The starting design is an antibody Fv modelled against ketohydroxyglutarate aldolase from Pseudonocardia, where it sits across an alanine-rich helix and the neighbouring strand. Every structure and outcome described here is computed, and none has been measured.

Target sequence: MSGRVLVSVTDGHAIDDVAAACAAAGLQVEKVLRGVGVVVGTCDDAQRAGLAGIAGVGSVEPDREIRLPPPGSDVQ

Starting design: VH: QVQLVESGGGVVQPGRSLRLSCASSGFTSSDYIMHWVRQPPGKGLEWVAFILSDGENQYYSDSVKGRFTISRDNSKNTVYLQMNSLRAEDTALYYCARDGDGSRYLFNLAYWGQGTLVTVSS VL: EIVLTQSPSSLSASVQDRVTITCRASQVIYDFLAWFQQKPGKAPKLLIYAADTLQSGVPSRFRGSGSGTDFTLTISSLQPEDFATYYCQQLMSARSTFGGGTKVDIK

Backbone model:
């Protein structure tokens, strides 16, 4: 199943390099958000699992709705 | 101010090797992904390869994989294309191009050299 | 492999004509498409990226449009310096491909 993902890029890696490596691994790169160190793109579940092994990838998170915590918690 | 100058082209027989160079100036080569794109005489453009800015990761088109090697020496602001086992269909003008102009879009090839001609014939 | 089919392969036009060139992808590429202009003996020049975004320094008479599989480059009023060959490029995958080109000749 294909879905939108947010790929975070770790410090010490060039975001364009990480984005290009992700594209070579099948990520359909939509944009490179240089100010926040994130690559936005689309891939299937198998491709998503493979992105985590790429040098400079910190996390790969599906773009999905976030449920708010109960009242009195910090909201993100 | 940005310049890319290819060199090393020539006429060679099939099965032989050539090494192309792309010297850059007006920017820091180690900040950019670099590409080779070729154009057979009278025909269209074909992407060949790119190399990441650190020089450690390289990517190839299927038509050249296993025969060509892209590399870079960032201390010399130079990118190379080692072409082995050359075939007649490799005859083309070989351009180097810089990836990126600061936009958020990947593979933005805004800067190109003028190319170096490789002719592979008996 | 994503195949890009350009049409027409060539056309003749007069200065100040409106010119339209099409590029069709063999599969959905969303807006991951660029347009290049190439004059004889020169390197390609980037005109349009992301299907419709004009590259810096490119005259506003050039316009890109389309999404998905069907894309168009339009020159609203052809100038003498616009006689060239035009190529589209898909950018959806790292193994990018180019269209076969459209030659725009003086009539």
């Amino acid at each position: 199943m294909s879905g939108r993902v947010l790929v975070s890029v770790t410090d010490g890696h060039a975001i364009d390099d990480v984005a290009a490596a992700c594209a070579a691994a099948g990520l359909q790169v939509e944009k490179v958000l240089r100010g926040v160190g994130v690559v936005v793109g689309t891939c299937d579940d198998a491709q998503r699992a493979g992105l985590a092994g790429i040098a400079g990838v910190g996390s790969v998170e599906p773009d999905r709705e976030i449920r708010l915590p109960p009242p009195g918690s910090d909201v993100q | 101010q940005v310049q890319l100058v290819e060199s090393g082209g020539g006429v060679v027989q099939p099965g032989r090797s050539l090494r192309l160079s792309c010297a850059s100036s007006g920017f820091t080569s180690s900040d950019y992904i670099m590409h080779w794109v070729r154009q057979p005489p009278g025909k269209g453009l074909e992407w060949v390869a790119f190399i990441l800015s650190d020089g450690e990761n390289q990517y190839y088109s299927d038509s050249v994989k296993g025969r060509f090697t892209i590399s870079r020496d960032n201390s010399k602001n130079t990118v190379y294309l080692q072409m082995n086992s050359l075939r007649a269909e490799d005859t083309a003008l070989y351009y180097c191009a810089r990836d990126g102009d600061g936009s958020r879009y990947l593979f933005n090839l805004a800067y190109w050299g003028q190319g170096t001609l490789v002719t592979v014939s008996s | 492999e994503i195949v890009l089919t350009q049409s027409p392969s060539s056309l003749s036009a007069s200065v100040q004509d409106r010119v339209t060139i099409t590029c069709r992808a063999s599969q959905v590429i969303y807006d991951f498409l660029a347009w290049f202009q190439q004059k004889p003996g020169k390197a390609p020049k980037l005109l349009i990226y992301a299907a419709d975004t004009l590259q810096s320094g490119v005259p506003s008479r050039f316009r890109g449009s389309g999404s998905g599989t069907d894309f168009t480059l339009t020159i609203s009023s052809l100038q003498p310096e616009d006689f060239a060959t035009y190529y589209c490029q898909q950018l959806m995958s790292a193994r990018s491909t180019f269209g076969g080109g459209t030659k725009v000749d003086i009539k």

Residues are numbered sequentially along each chain, not by an antibody scheme. At the acidic end of the helix, heavy Ile33 rests on target Asp16, while heavy Leu52, Ser53 and Asp54 gather around target Asp17. Heavy Phe50, Tyr59, Leu106 and Phe107, with light Ala94, cover the patch formed by target Ala19, Ala20, Ala23 and Ala24. Light Met92 and Phe32 meet the strand between target Gln28 and Glu30, and heavy Arg104 and Ser103 make backbone hydrogen bonds to target Val32 and Arg34, respectively.

Round 1 tests heavy L106W and gives a large predicted loss. In the baseline, the best design so far, this CDR-H3 leucine lies against target Ala19, Ala20 and Val29, bridging helix and strand. The variant cannot be placed reliably on the target. A rigid indole is probably too large for the space between these two elements.

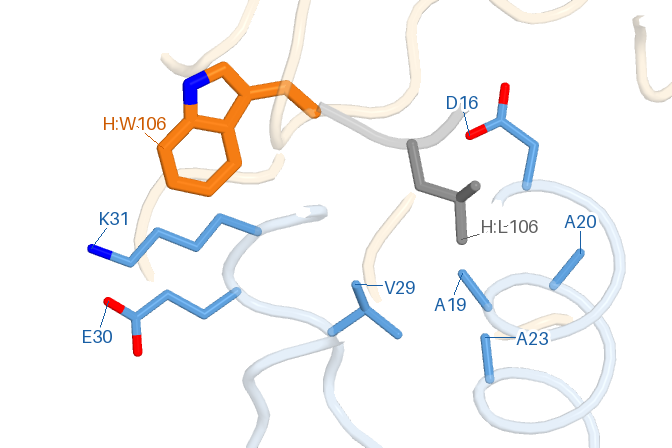
Heavy L106W laid onto the earlier pose near target Ala19, Ala20 and Val29, with the old side chain gray, the new one orange and target residues blue. Throughout, dashed lines are the polar contacts of just the one model drawn; a bond that most other predictions lack is treated as absent in the text.

In round 2, heavy F50L/S53I is predicted to bind far worse. Heavy Phe50 covers target Ala20, and heavy Ser53 hydrogen-bonds to target Asp17. Leucine offers less flat surface than phenylalanine, and isoleucine has no hydroxyl to offer a carboxylate. Either change could matter, but the variant has no dependable pose in which to examine them.

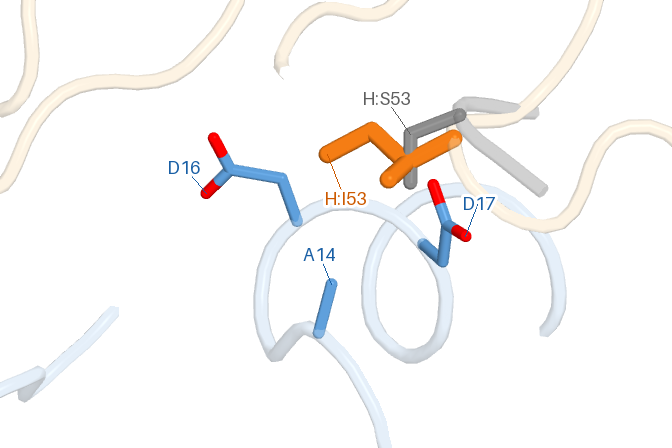
Heavy S53I beside target Ala14, Asp16 and Asp17.

Heavy S103K, in round 3, is predicted to impair binding. The serine makes a backbone hydrogen bond to target Arg34, whereas the lysine variant's placement is uncertain. Lysine could in principle keep that bond, so a plausible cost is its long, positive side chain next to an arginine.

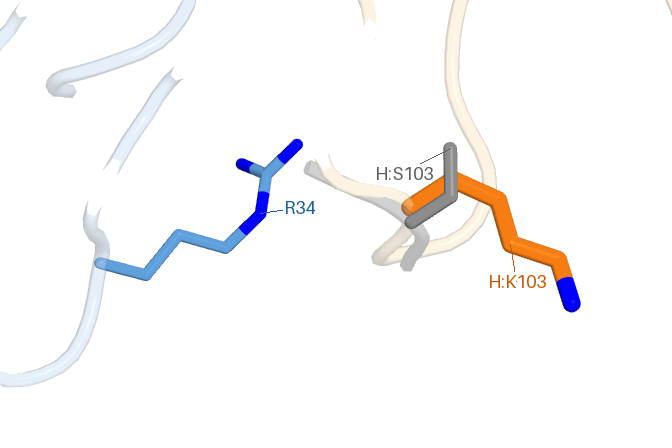
Heavy S103K laid onto the earlier pose, beside target Arg34.

Round 4 introduces heavy R104D, for a predicted gain. The arginine presses against target Lys31, bringing positive charges together, while its backbone pairs with that of target Val32. Aspartate keeps the backbone hydrogen bond and removes the like-charge contact. No salt bridge appears, so relief of repulsion is the likelier explanation. Heavy Asp104 enters the baseline.

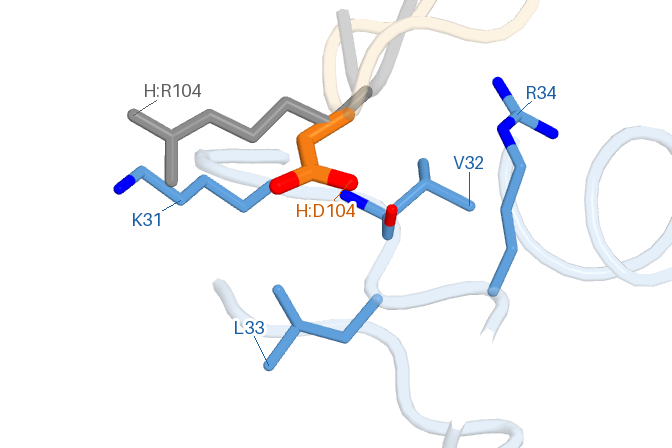
Heavy R104D alongside target Lys31, Val32, Leu33 and Arg34.

Round 5 combines heavy D54A/L106M, with a large predicted loss. In the new baseline, heavy Asp54 makes a backbone hydrogen bond to target Asp17 despite their shared charge, and heavy Leu106 touches target Asp16, Ala19, Ala20, Val29 and Val32. No convincing complex emerges for the variant. Flexible methionine may fill this site less well than branched leucine, although the loss of the aspartate could equally be responsible.

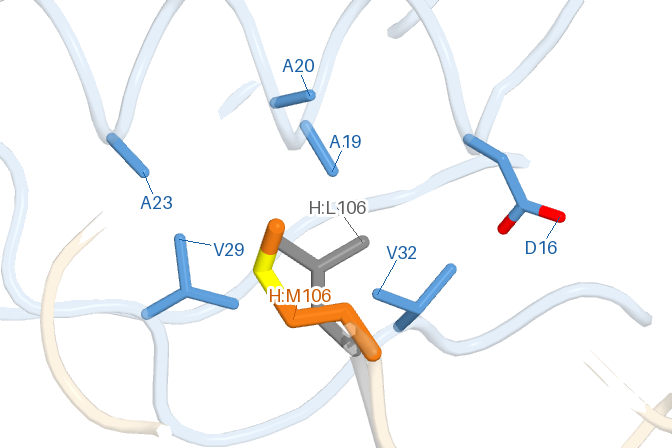
Heavy L106M among target Asp16, Ala19, Ala20, Val29 and Val32.

Heavy G102E/L106Y, in round 6, is predicted to impair binding severely. Heavy Gly102 only grazes target Arg34, while heavy Leu106 lies at the centre of the interface. The variant's pose is unresolved. Tyrosine may crowd the site, as suggested for tryptophan, and replacing glycine may also restrict the shapes open to CDR-H3.

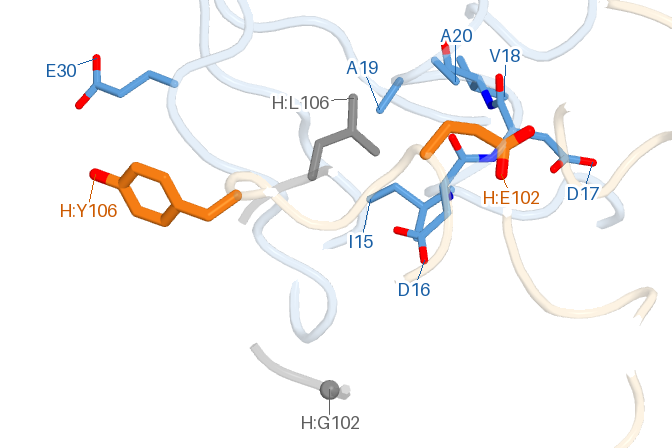
Heavy G102E/L106Y laid onto the earlier pose, near target Asp16, Ala19, Ala20 and Glu30.

In round 7, heavy D31N/D104R is predicted to bind worse. Heavy position 31 has no consistent target contact as either residue. The restored arginine keeps the backbone bond to target Val32 and lies against target Lys31 and Leu33, again placing its charge near the lysine. Together with round 4, this suggests that repulsion outweighs the added packing, though an effect of heavy D31N is not excluded.

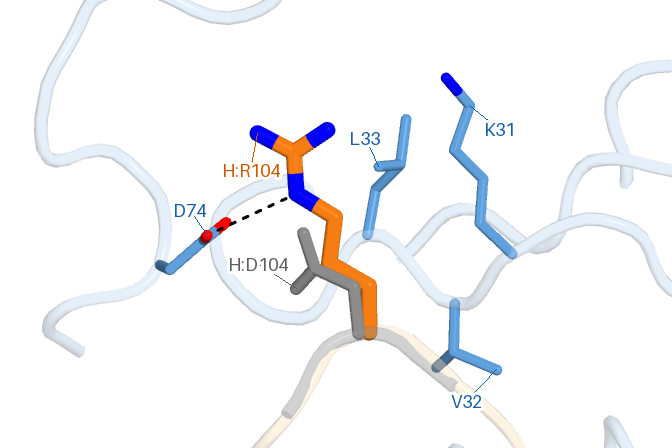
Heavy D104R near target Lys31, Val32, Leu33 and Asp74, with the old binder laid onto the new pose.

Round 8 tests heavy I33V/F107Y, and the predicted loss is large. Heavy Ile33 contacts target Asp16, and heavy Phe107 lies over target Ala20 and Ala23. Both substitutions are conservative, yet the variant has no well-defined binding position. Valine may fall short of its partner, or the tyrosine hydroxyl may be poorly accommodated against alanine methyl groups.

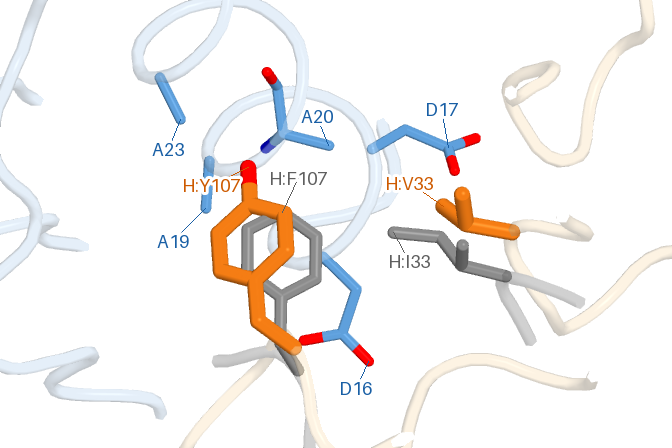
Heavy I33V/F107Y facing target Asp16, Ala20 and Ala23.

Heavy D104W, in round 9, is predicted to bind much worse. The aspartate pairs with target Val32 through its backbone, and no trustworthy pose shows whether tryptophan does so too. A backbone bond still depends on its side chain fitting, and the bulky ring may keep the loop from approaching the strand.

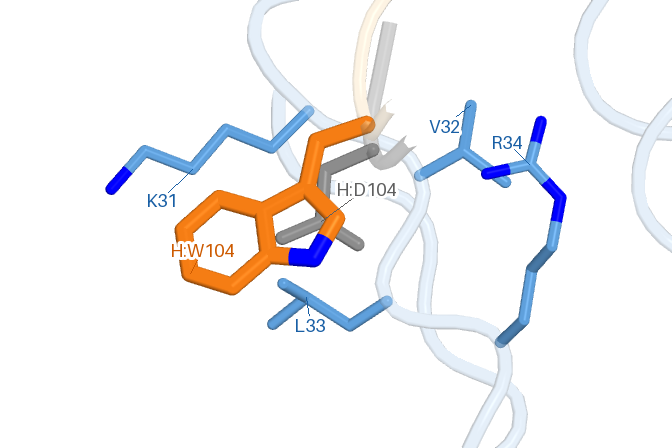
Heavy D104W beside target Lys31, Val32, Leu33 and Arg34.

With heavy D104L/F107W, round 10 yields a large predicted loss. Leucine removes a negative charge near target Lys31 and Arg34, and tryptophan enlarges the ring that covers target Ala20 and Ala23. The resulting complex is too uncertain to interpret. Poorer charge matching and crowding on the helix are both possible, and this pair does not separate them.

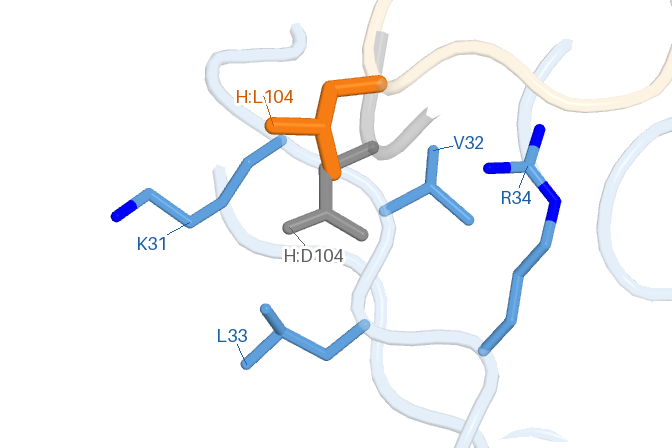
Heavy D104L with target residues Lys31 through Arg34.

In round 11, heavy D54S/Y59H is predicted to impair binding greatly. Heavy Asp54 adjoins target Asp17, and heavy Tyr59 rests on target Ala24; the variant settles into no clear pose. The smaller, more polar histidine may cover the alanine poorly. As in round 5, removing the like charge at heavy position 54 accompanies a loss, but its own effect remains unknown.

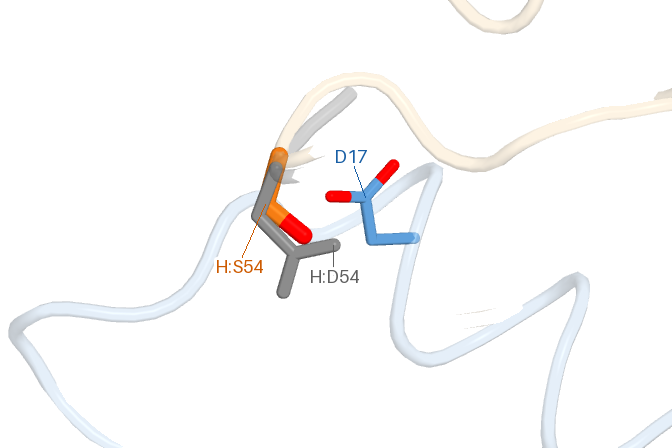
Heavy D54S next to target Asp17.

Round 12 brings light Y30F/A94Y, which is predicted to improve binding. Light position 30 only brushes target Gln28, with or without its hydroxyl. Light position 94 contacts target Ala23 and Ala24 before and after, but a tyrosine ring can plausibly cover more of these small residues than a methyl group can. This round alone cannot divide the credit, and both substitutions join the baseline.

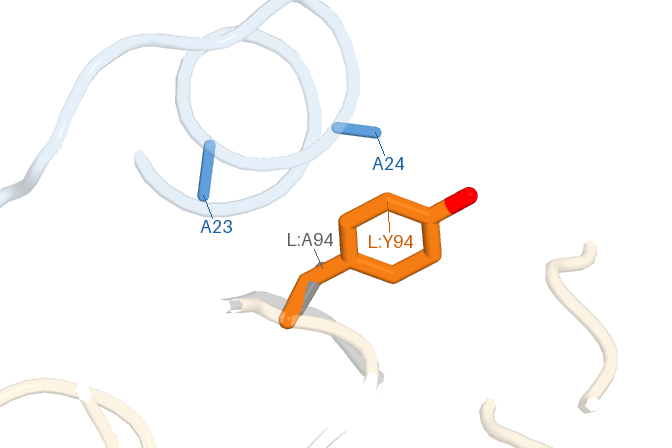
Light A94Y against target Ala23 and Ala24.

Light M92A, in round 13, leaves predicted binding about the same. Methionine lies against target Gln28, which alanine scarcely reaches. Elsewhere, light Phe32 picks up target Gln28 and heavy Leu106 picks up target Asp16, while heavy Asp104 loses a contact it makes with target Lys31 in this baseline. These shifts may offset one another. The baseline keeps its methionine.

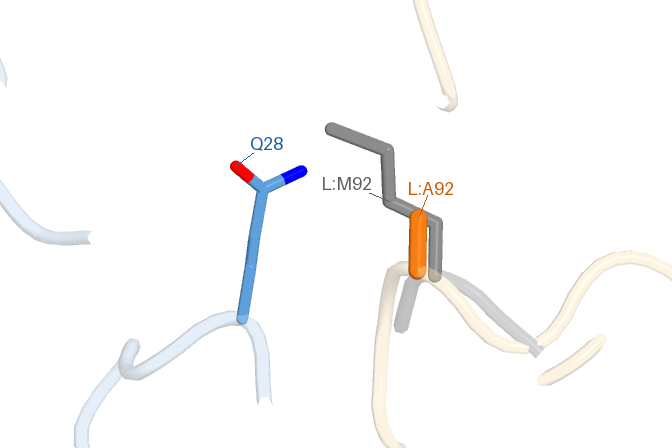
Light M92A beside target Gln28.

Round 14 tests heavy S53H/light Y94W and gives a large predicted loss. Histidine retains the hydrogen bonding to target Asp17 and adds contact with target Ala14, while tryptophan stays on target Ala23 and Ala24. Heavy Leu106, however, loses contact with target Ala20. Larger residues at both ends of the helix may shift the centre of the interface, though the contacts explain the size of the loss poorly.

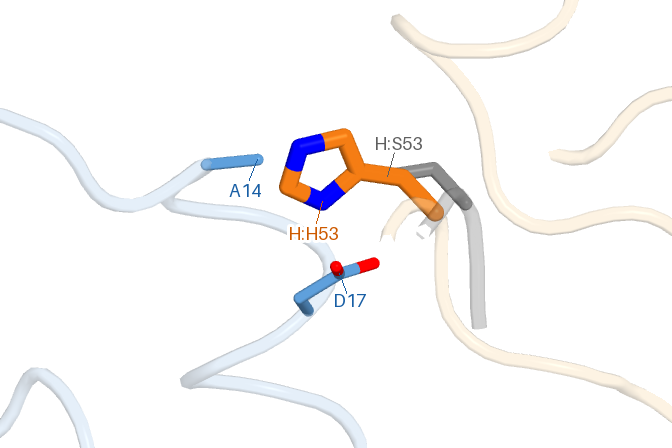
Heavy S53H near target Ala14 and Asp17.

In round 15, heavy I33T/G102S is predicted to bind far worse. The baseline has heavy Ile33 against target Asp16 and heavy Gly102 just reaching target Arg34, but the variant's contacts cannot be assigned with confidence. Threonine supplies less nonpolar surface, and serine allows less backbone freedom. Either could contribute, as could the changes at these positions in rounds 6 and 8.

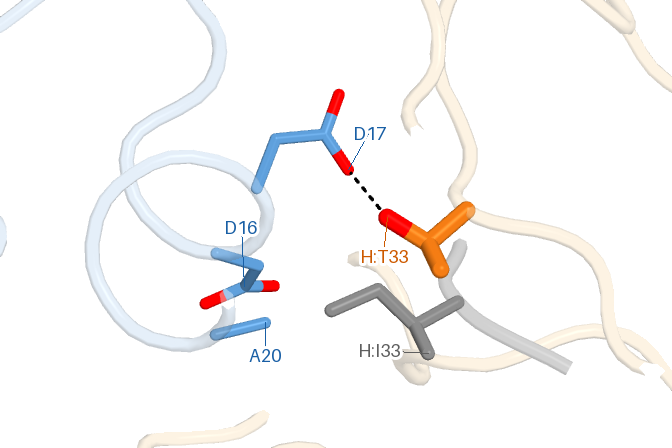
Heavy I33T beside target Asp16, Asp17 and Ala20.

Heavy N108T/light D31E, in round 16, produces a predicted gain. Heavy position 108 makes no persistent target contact in either form, and light Glu31 comes only just within reach of target Glu30, a residue of like charge. Neither readily explains the result. However, heavy Tyr105 now rests on target Lys31 and light Phe32 on target Gln28, suggesting an indirect effect on how the loops sit. Both substitutions are carried forward.

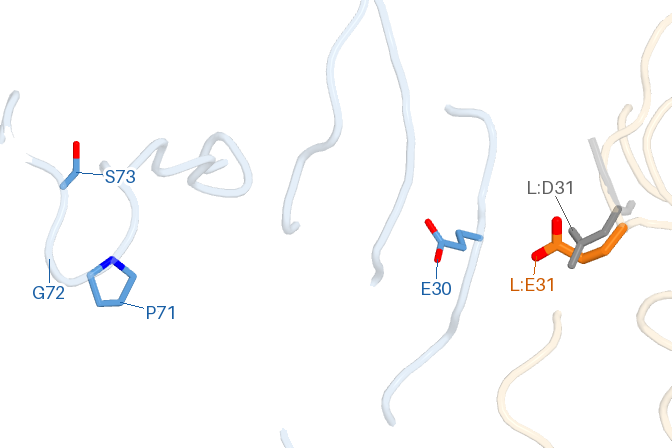
Light D31E near target Glu30, Pro71, Gly72 and Ser73.

Round 17 makes the reversion light Y94A, which is predicted to impair binding. Alanine still contacts target Ala23 and Ala24, and heavy Asp104 gains packing against target Val32, but light Phe32 loses target Gln28. This single substitution isolates a predicted benefit from the tyrosine, perhaps through broader coverage of the helix and support for the neighbouring light-chain contacts.

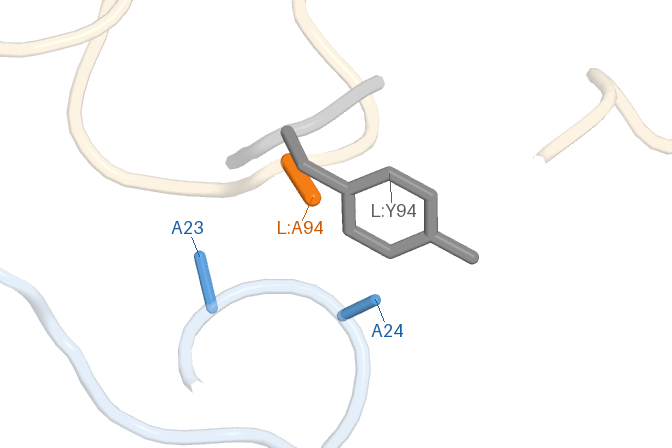
Light Y94A facing target Ala23 and Ala24.

In round 18, light M92A/Y94A is predicted to bind worse. Light Ala92 still touches target Gln28 but lacks the backbone hydrogen bond that methionine makes in this baseline. Light Ala94 remains on target Ala23 and Ala24, and light Phe30 gains packing against target Gln28. Given rounds 13 and 17, removal of the tyrosine probably accounts for most of the loss.

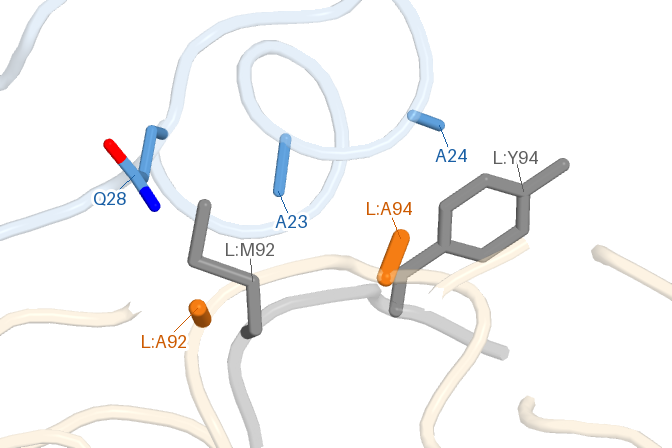
Light M92A/Y94A with target Ala23, Ala24 and Gln28.

The best design overall is that of round 16, carrying heavy R104D/N108T and light Y30F/D31E/A94Y. It is predicted to bind far better than the starting design, and its interface is modelled with confidence.

Final design: VH: QVQLVESGGGVVQPGRSLRLSCASSGFTSSDYIMHWVRQPPGKGLEWVAFILSDGENQYYSDSVKGRFTISRDNSKNTVYLQMNSLRAEDTALYYCARDGDGSDYLFTLAYWGQGTLVTVSS VL: EIVLTQSPSSLSASVQDRVTITCRASQVIFEFLAWFQQKPGKAPKLLIYAADTLQSGVPSRFRGSGSGTDFTLTISSLQPEDFATYYCQQLMSYRSTFGGGTKVDIK

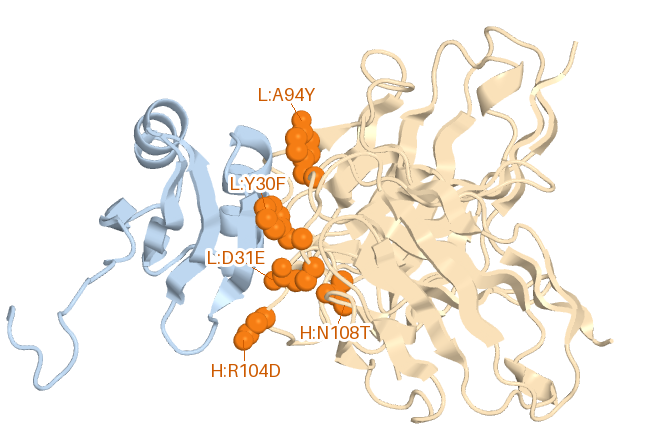
The whole final complex, with the target pale blue, the binder pale orange and side chains that differ from the start as orange spheres.

Against this target, the predictions favor close-fitting, largely nonpolar cover for the helical alanines. Leucine at heavy 106 bridges helix and strand, flanked by heavy Phe50, Tyr59 and Phe107, and tyrosine is preferred to alanine at light 94. At the acidic end, the favored design keeps heavy Ile33 on target Asp16 and heavy Leu52, Ser53 and Asp54 around target Asp17, with the serine supplying a small hydrogen-bond donor. Most of these positions change only in pairs, if at all, so their individual requirements are less certain.

Along the strand and the loop beyond it, the predictions favor backbone hydrogen bonds from compact polar residues: serine at heavy 103 for target Arg34, and aspartate at heavy 104 for target Val32. Heavy Tyr105 and light Phe32 add aromatic packing, while light 92 tolerates methionine or alanine. Heavy Thr108 and light Glu31 are favored as a pair despite little direct contact. The features to avoid are positive side chains beside target Lys31 and Arg34, tryptophan at heavy 104 or 106 and, more tentatively, any reshaping of the heavy-chain side chains that already fit the helix.